# Designing a minibinder against a Streptomyces TetR family protein

The target was a TetR family transcriptional regulator C-terminal domain-containing protein from Streptomyces.

Target sequence: MRGCPFLDAAAEYPDPDSAVHSCARDRKLLMLRLVTDLVTELGCREPAALAEQLVTLADGAAARARVLDDPEYGRHARAAAEILLDHARTGTG

Starting binder sequence: VEEEIIKIAFRFKVAFLIFLAIAILRKVPDSDDEKKIKRISRKARKFIIVLIEDQKVIRKLIKKK

This is the structural model for those sequences.
């Protein structure tokens, strides 16, 4: 098992709801780490805070796109992300 | 039903990550720097691969039901 220790636990304790919940949490942490790595390339002062804001936008846009059956809702999240990136970019030294 | 919800959320997050990588490239002061472009692209690709692997694991867990 590579990179998911909860899959091993699921095999010993076959509770699929518990394994699904833990894997979902791990995916959100990986998402946050990826976004943090990307915004660090920007050279901004608070990359962790920016990453939190961006993943919040991504999660919200995904939920709205699913509920409203409109794949174009990502446009709003992208516009908000550009504003956040521009603000962080301006603050880089 | 829940499998479909997870698929939609995953695809949307991957697309958003690709957008972020491009947007950051545009806002980096020397956006024509080939070395920076390769580094940012490599980081985004690595994490997209990890996300796809995790999605496959979650899909297997859901289908076991």

All structures and outcomes described here were computed rather than measured, so they remain unverified predictions.

1. With A23R+K27I, the binder was predicted to hold the target more weakly than its parent, the best design so far, which here was the starting sequence. In the parent's first helix, A23 grazed target L85, while K27 lay against L85 and formed a salt bridge with target D86. The mutant could not be placed reliably on the target, so the loss of that charge pair was only one possible cause. Neither replacement was kept.

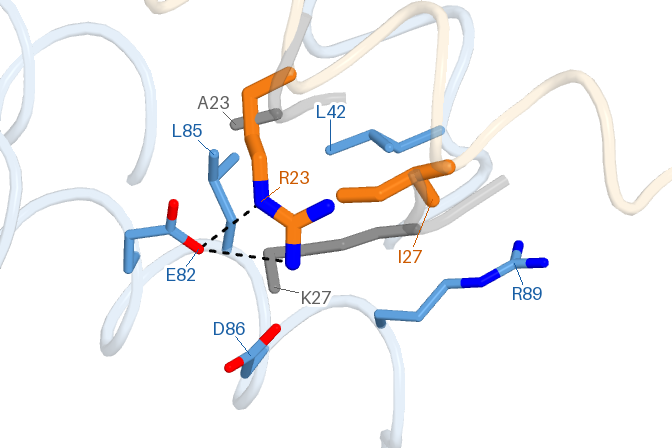
Binder replacements A23R and K27I near target E82, L85 and D86, with old side chains in gray, new ones in orange and target residues in blue. These views use one predicted model apiece and draw its polar contacts as dashes; the description keeps to bonds found in a majority of the models.

2. For F12I+I24V, modelled binding showed a gain over the parent. Both replacements trimmed hydrophobic side chains on the first helix. I12 kept the phenylalanine's contacts with target A61 and G74 and exchanged A62 for A65 and P71. V24 stayed on target L38 but met E41 and L42 instead of V39 and L85. The binder shifted as a whole, suggesting that smaller side chains let it settle more comfortably. This mutant became the parent.

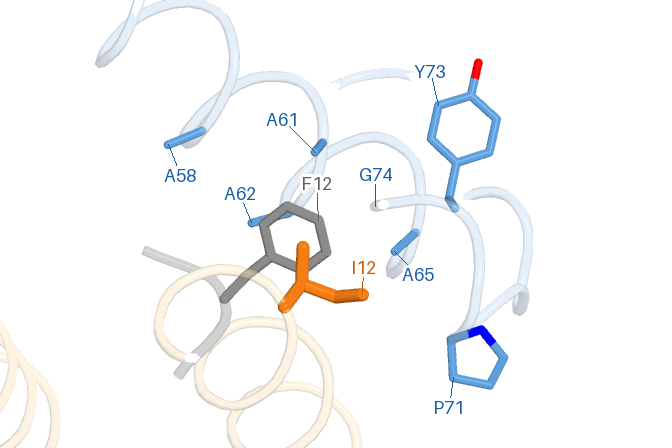
Binder replacement F12I among target A61, A62, A65, P71 and G74.

3. The next mutant carried I12M+L61I, and its predicted affinity fell below the parent's. M12 still touched target A61 and A65 but traded P71 and G74 for A62 and Y73. On the second helix, binder residue 61 moved from target V20 to F6. Flexible methionine may have fitted less snugly, or branched isoleucine may have suited the helix end less well, but the contacts did not settle the cause. Both were dropped.

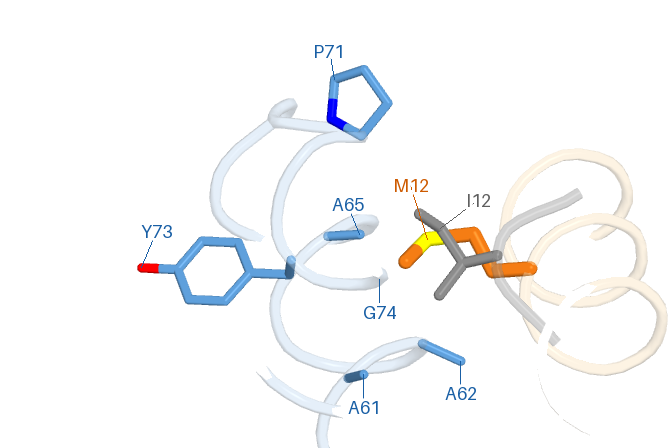
Binder replacement I12M beside target A61, A62, A65 and Y73.

4. Adopting K13R+L20F was expected to loosen the binder's hold. On the first helix, R13 preserved the lysine's salt bridge to target D59 and remained near the like-charged K28, but rested on A58 rather than D59 and A62. F20 added target V35 and V39 to the leucine's contacts, while binder K43 lost its hydrogen bond to the backbone of target D37. The extra bulk may have disturbed the surrounding fit, and the parent stayed.

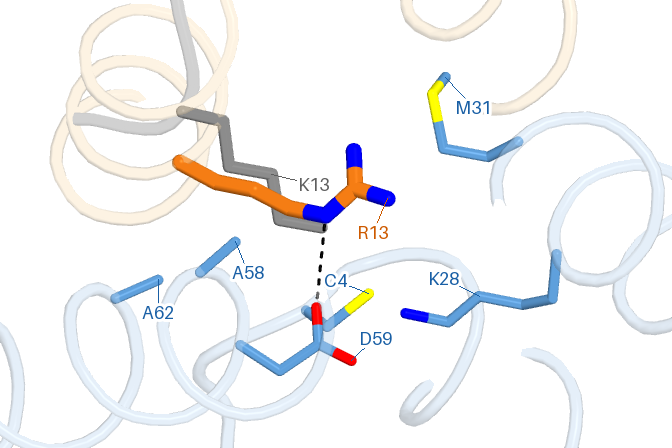
Binder replacement K13R with target K28, A58, D59 and A62.

5. When binding was computed for F16E+F19K, the result was a large loss. In the middle of the parent's first helix, F16 nestled among target L54, L57, A58, A77, R78 and A81, and F19 lay along R78 and E82. The mutant had no dependable bound structure and was discarded. Although the new charges might seem to complement target R78 and E82, putting glutamate into a mostly nonpolar pocket probably cost more than any pairing could repay.

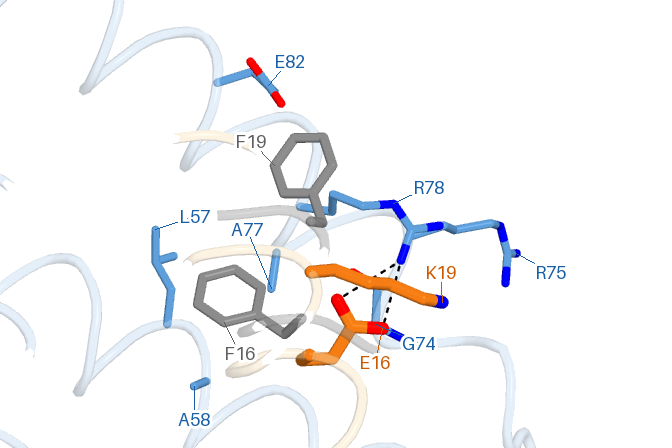
Binder replacements F16E and F19K near target L57, A58, A77, R78 and E82.

6. With I12T+R39L on the binder, predicted affinity roughly matched the parent's. T12 sat against target A61, A62 and A65, giving up the isoleucine's contacts with P71 and G74. On the second helix, L39 only brushed target E41, with which arginine had formed a salt bridge. Binder K36 now paired with E41, which may have made up the difference. The parent was retained.

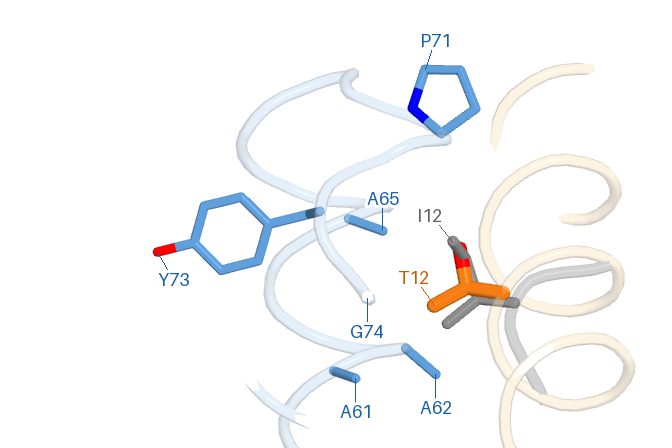
Binder replacement I12T next to target A61, A62, A65 and P71.

7. Given I5G+I22Y, the binder was predicted to grip the target more tightly. Near the start of the first helix, I5 had leaned on target R66, which G5 hardly reached. Binder residue 22 made no lasting target contact as either isoleucine or tyrosine, and binder F16 lost touch with target L57. These contacts did not explain the gain, and neither replacement could be credited alone. Both passed into the new parent.

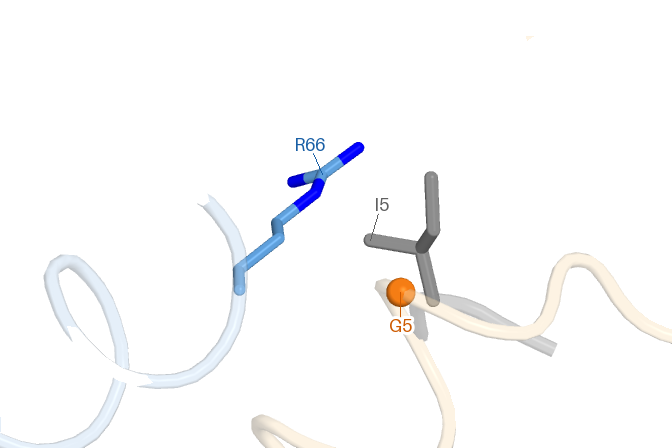
Binder replacement I5G beside target R66.

8. Modelled binding of F19W+F47L came out about level with the parent. W19 kept the phenylalanine's contacts with target R78 and E82 and added A81. On the second helix, L47 met target L34, V35 and L38, just as F47 had. Nearby, binder L20 gained packing while K13 and F16 lost some. Both sites seemed to tolerate a different hydrophobic side chain, at least in combination, but the pair was not carried forward.

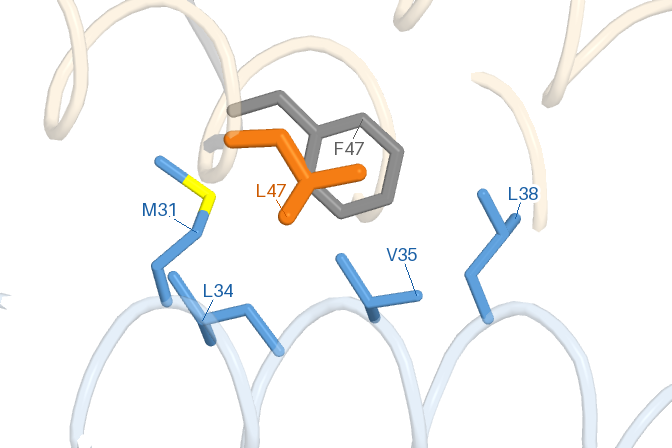
Binder replacement F47L against target M31, L34, V35 and L38.

9. A23R was then made alone, and computed affinity dropped far below the parent's. Where alanine had only skimmed target E82 and L85, arginine pressed against both and formed salt bridges with E82 and D86. However, binder R26 and K27 lost their own bridges to E82, and binder L17 left target M31. The arginine apparently competed for an acidic patch that its neighbours already served. Alanine stayed.

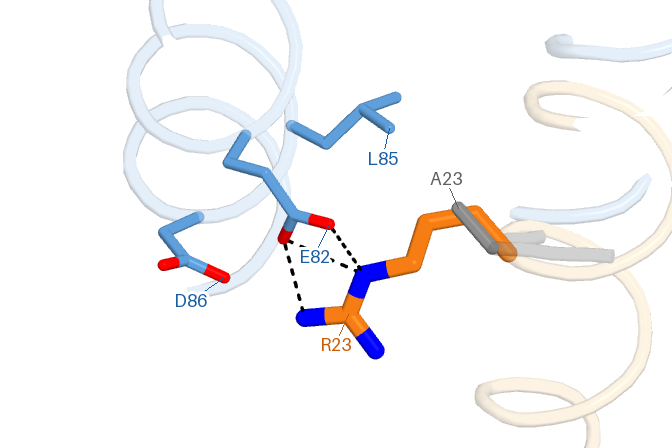
Binder replacement A23R with target E82, L85 and D86.

10. With K27Y+V28Y, the target was expected to be held far more weakly. The parent's K27 formed salt bridges with target E82 and D86, and V28, in the loop between the binder's helices, touched target E41 and L42. No trustworthy complex emerged for the mutant. Tyrosine could not supply the lysine's charge, and adjacent rings may also have crowded the turn. Both replacements were set aside.

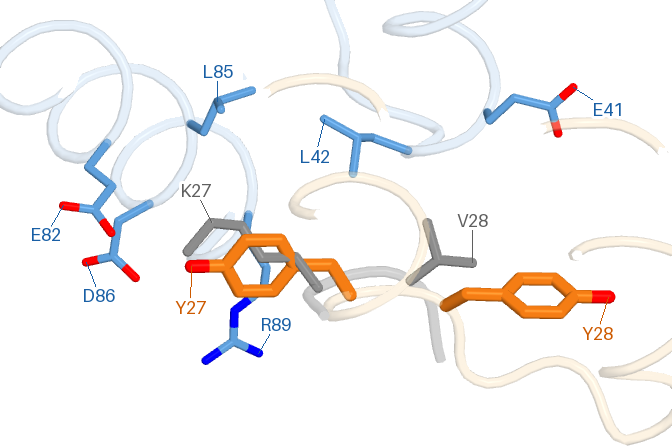
Binder replacements K27Y and V28Y near target E41, L42, E82 and D86.

11. For K13N, the binding prediction was a large loss against the parent. Lysine had stretched along target D59 and A62 and paired with the charge of D59. The shorter, neutral asparagine made only glancing contact with target M31, A58 and D59, and binder K43 and K46 also lost contacts. The lysine's reach and charge seemed to outweigh any repulsion from nearby target K28, and it was kept.

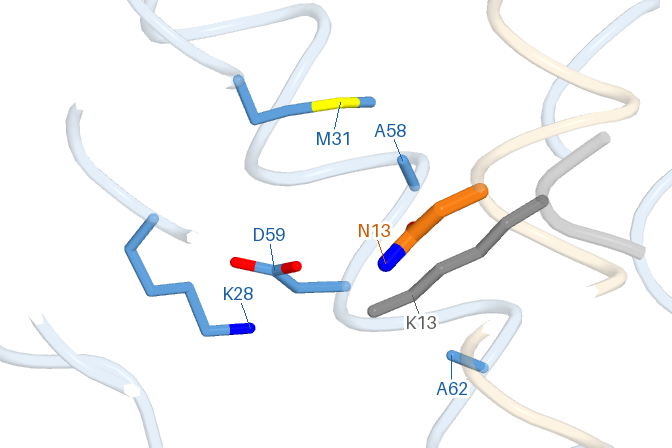
Binder replacement K13N among target K28, M31, A58, D59 and A62.

12. The F16M+F47T mutant had a much lower predicted affinity than the parent. Binder F16 had occupied the pocket around target A58, A77 and A81, while F47 covered target L34, V35 and L38. The mutant's position on the target was uncertain. Exchanging one ring for a flexible chain and the other for a small polar group plausibly weakened the hydrophobic footing of both helices. The parent was unchanged.

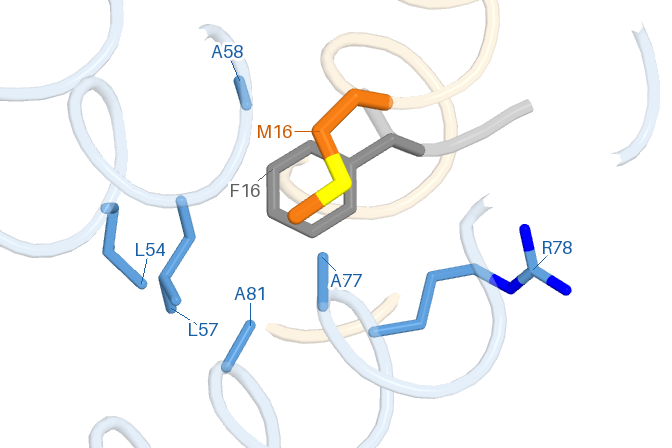
Binder replacement F16M surrounded by target L54, A58, A77, R78 and A81.

13. Taking on R39F+I40K was predicted to weaken the hold greatly. Early in the parent's second helix, R39 and I40 both contacted target E41, the arginine through a salt bridge. The mutant found no convincing binding arrangement and was not kept. Since R39 had been replaced without an overall penalty in mutant 6, the lost bridge alone seemed an unlikely explanation. The ring at 39 or the charge at 40 may have been at fault.

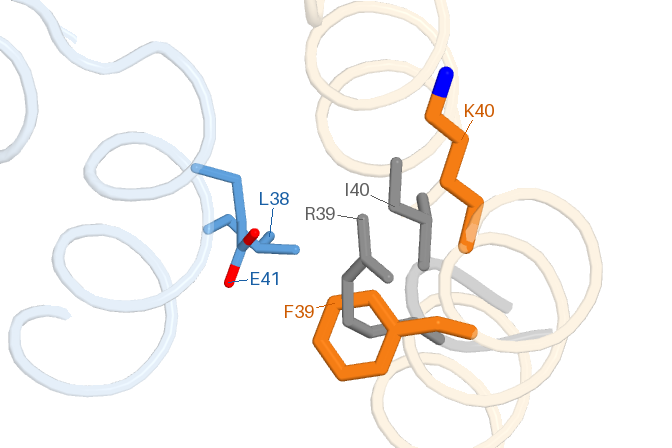
Binder replacements R39F and I40K beside target L38 and E41.

14. Binding was modelled for R11I+D54W and fell far short of the parent's. Binder R11 had only a faint contact with target P71, and I11 had no consistent partner. On the second helix, W54 still lay against target R27 but could not make the aspartate's salt bridge. Binder K13 now sat near that same positive residue, and binder L17, K43 and K46 lost packing. Poorer charge pairing probably contributed, and both replacements were dropped.

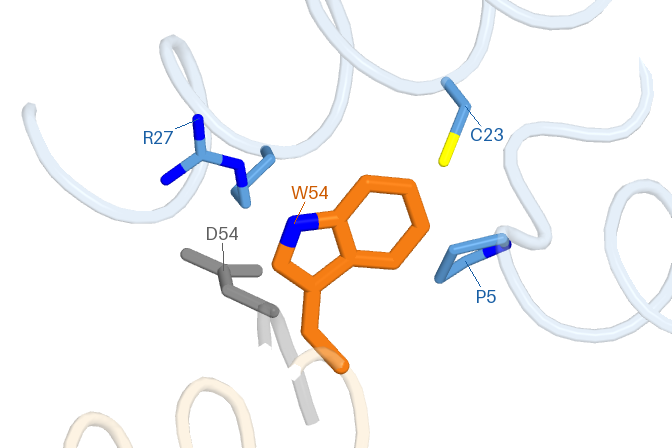
Binder replacement D54W near target P5, C23 and R27.

15. With V57L alone on the binder, predicted affinity rose above the parent's. Late in the second helix, valine had touched target F6, whereas leucine lay against target R27. Leucine reaches farther and generally favors a helix more than valine does, and either property could have helped. This mutant became the parent.

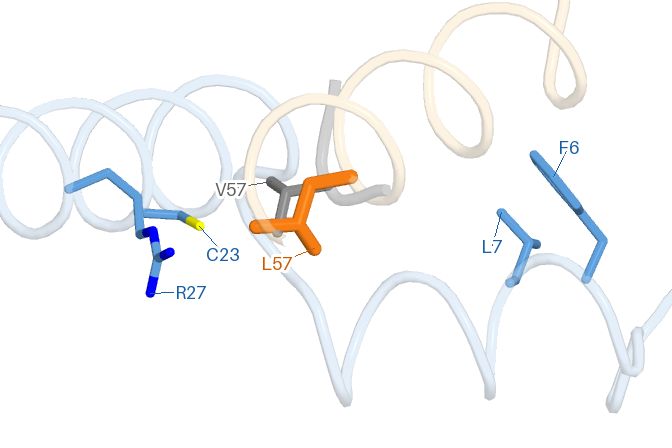
Binder replacement V57L with target F6, L7, C23 and R27.

16. Adopting L17Y+F47L was expected to tighten the hold on the target. On the first helix, L17 had contacted target M31, and tyrosine extended that contact to V35 and A58. L47 kept target L34 and V35 but let go of L38. F47L had been part of a neutral pair in mutant 8, which hinted that the tyrosine's broader coverage helped, although L17Y was never tried alone. Both replacements were kept.

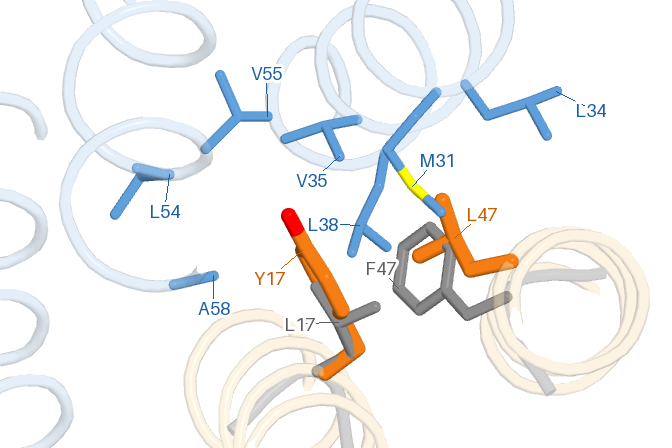
Binder replacements L17Y and F47L among target M31, L34, V35, L38 and A58.

Mutant 16 was the best design overall. It carried I5G+F12I+L17Y+I22Y+I24V+F47L+V57L and was predicted to bind far better than the starting sequence.

Final binder sequence: VEEEGIKIAFRIKVAFYIFLAYAVLRKVPDSDDEKKIKRISRKARKLIIVLIEDQKLIRKLIKKK

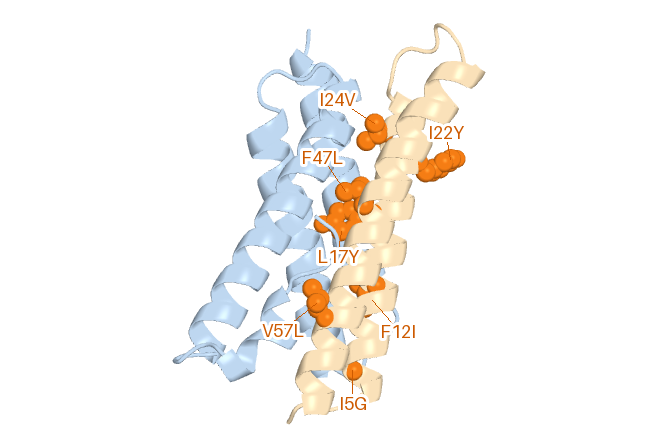
The whole final complex, with the target in pale blue, the binder in pale orange and side chains that differ from the start as orange spheres.

Against this target, the predictions favored a hydrophobic face with carefully matched side chain sizes. On the binder's first helix, that meant aromatic rings at F16, in the pocket around target A58 and A81, at Y17, over target M31 and V35, and at F19, along target R78 and E82. Aliphatic I12 suited the target's alanine-rich patch, while binder L20 and V24 met the leucines around target L38. On the second helix, L47 and V50 covered the area around target L34, and L57 rested on target F6 and L7 in the final model.

Around that face, the favored designs kept complementary charges. Binder K13 paired with target D59, binder R26 and K27 with the target's E82 and D86 patch, and binder R39 and K43 with its D37 and E41 patch, though R39 appeared replaceable. The binder's acidic E53 and D54 faced target R27, and its K60 met target D8.

The predictions argued most directly against shortening binder K13 to asparagine or enlarging A23 to arginine. Paired replacements also cautioned against charged or polar residues at binder positions 16, 19 and 47, and against rings in place of the charges at 27 and 54. New contacts were no guarantee of better predicted binding, particularly when they displaced existing ones.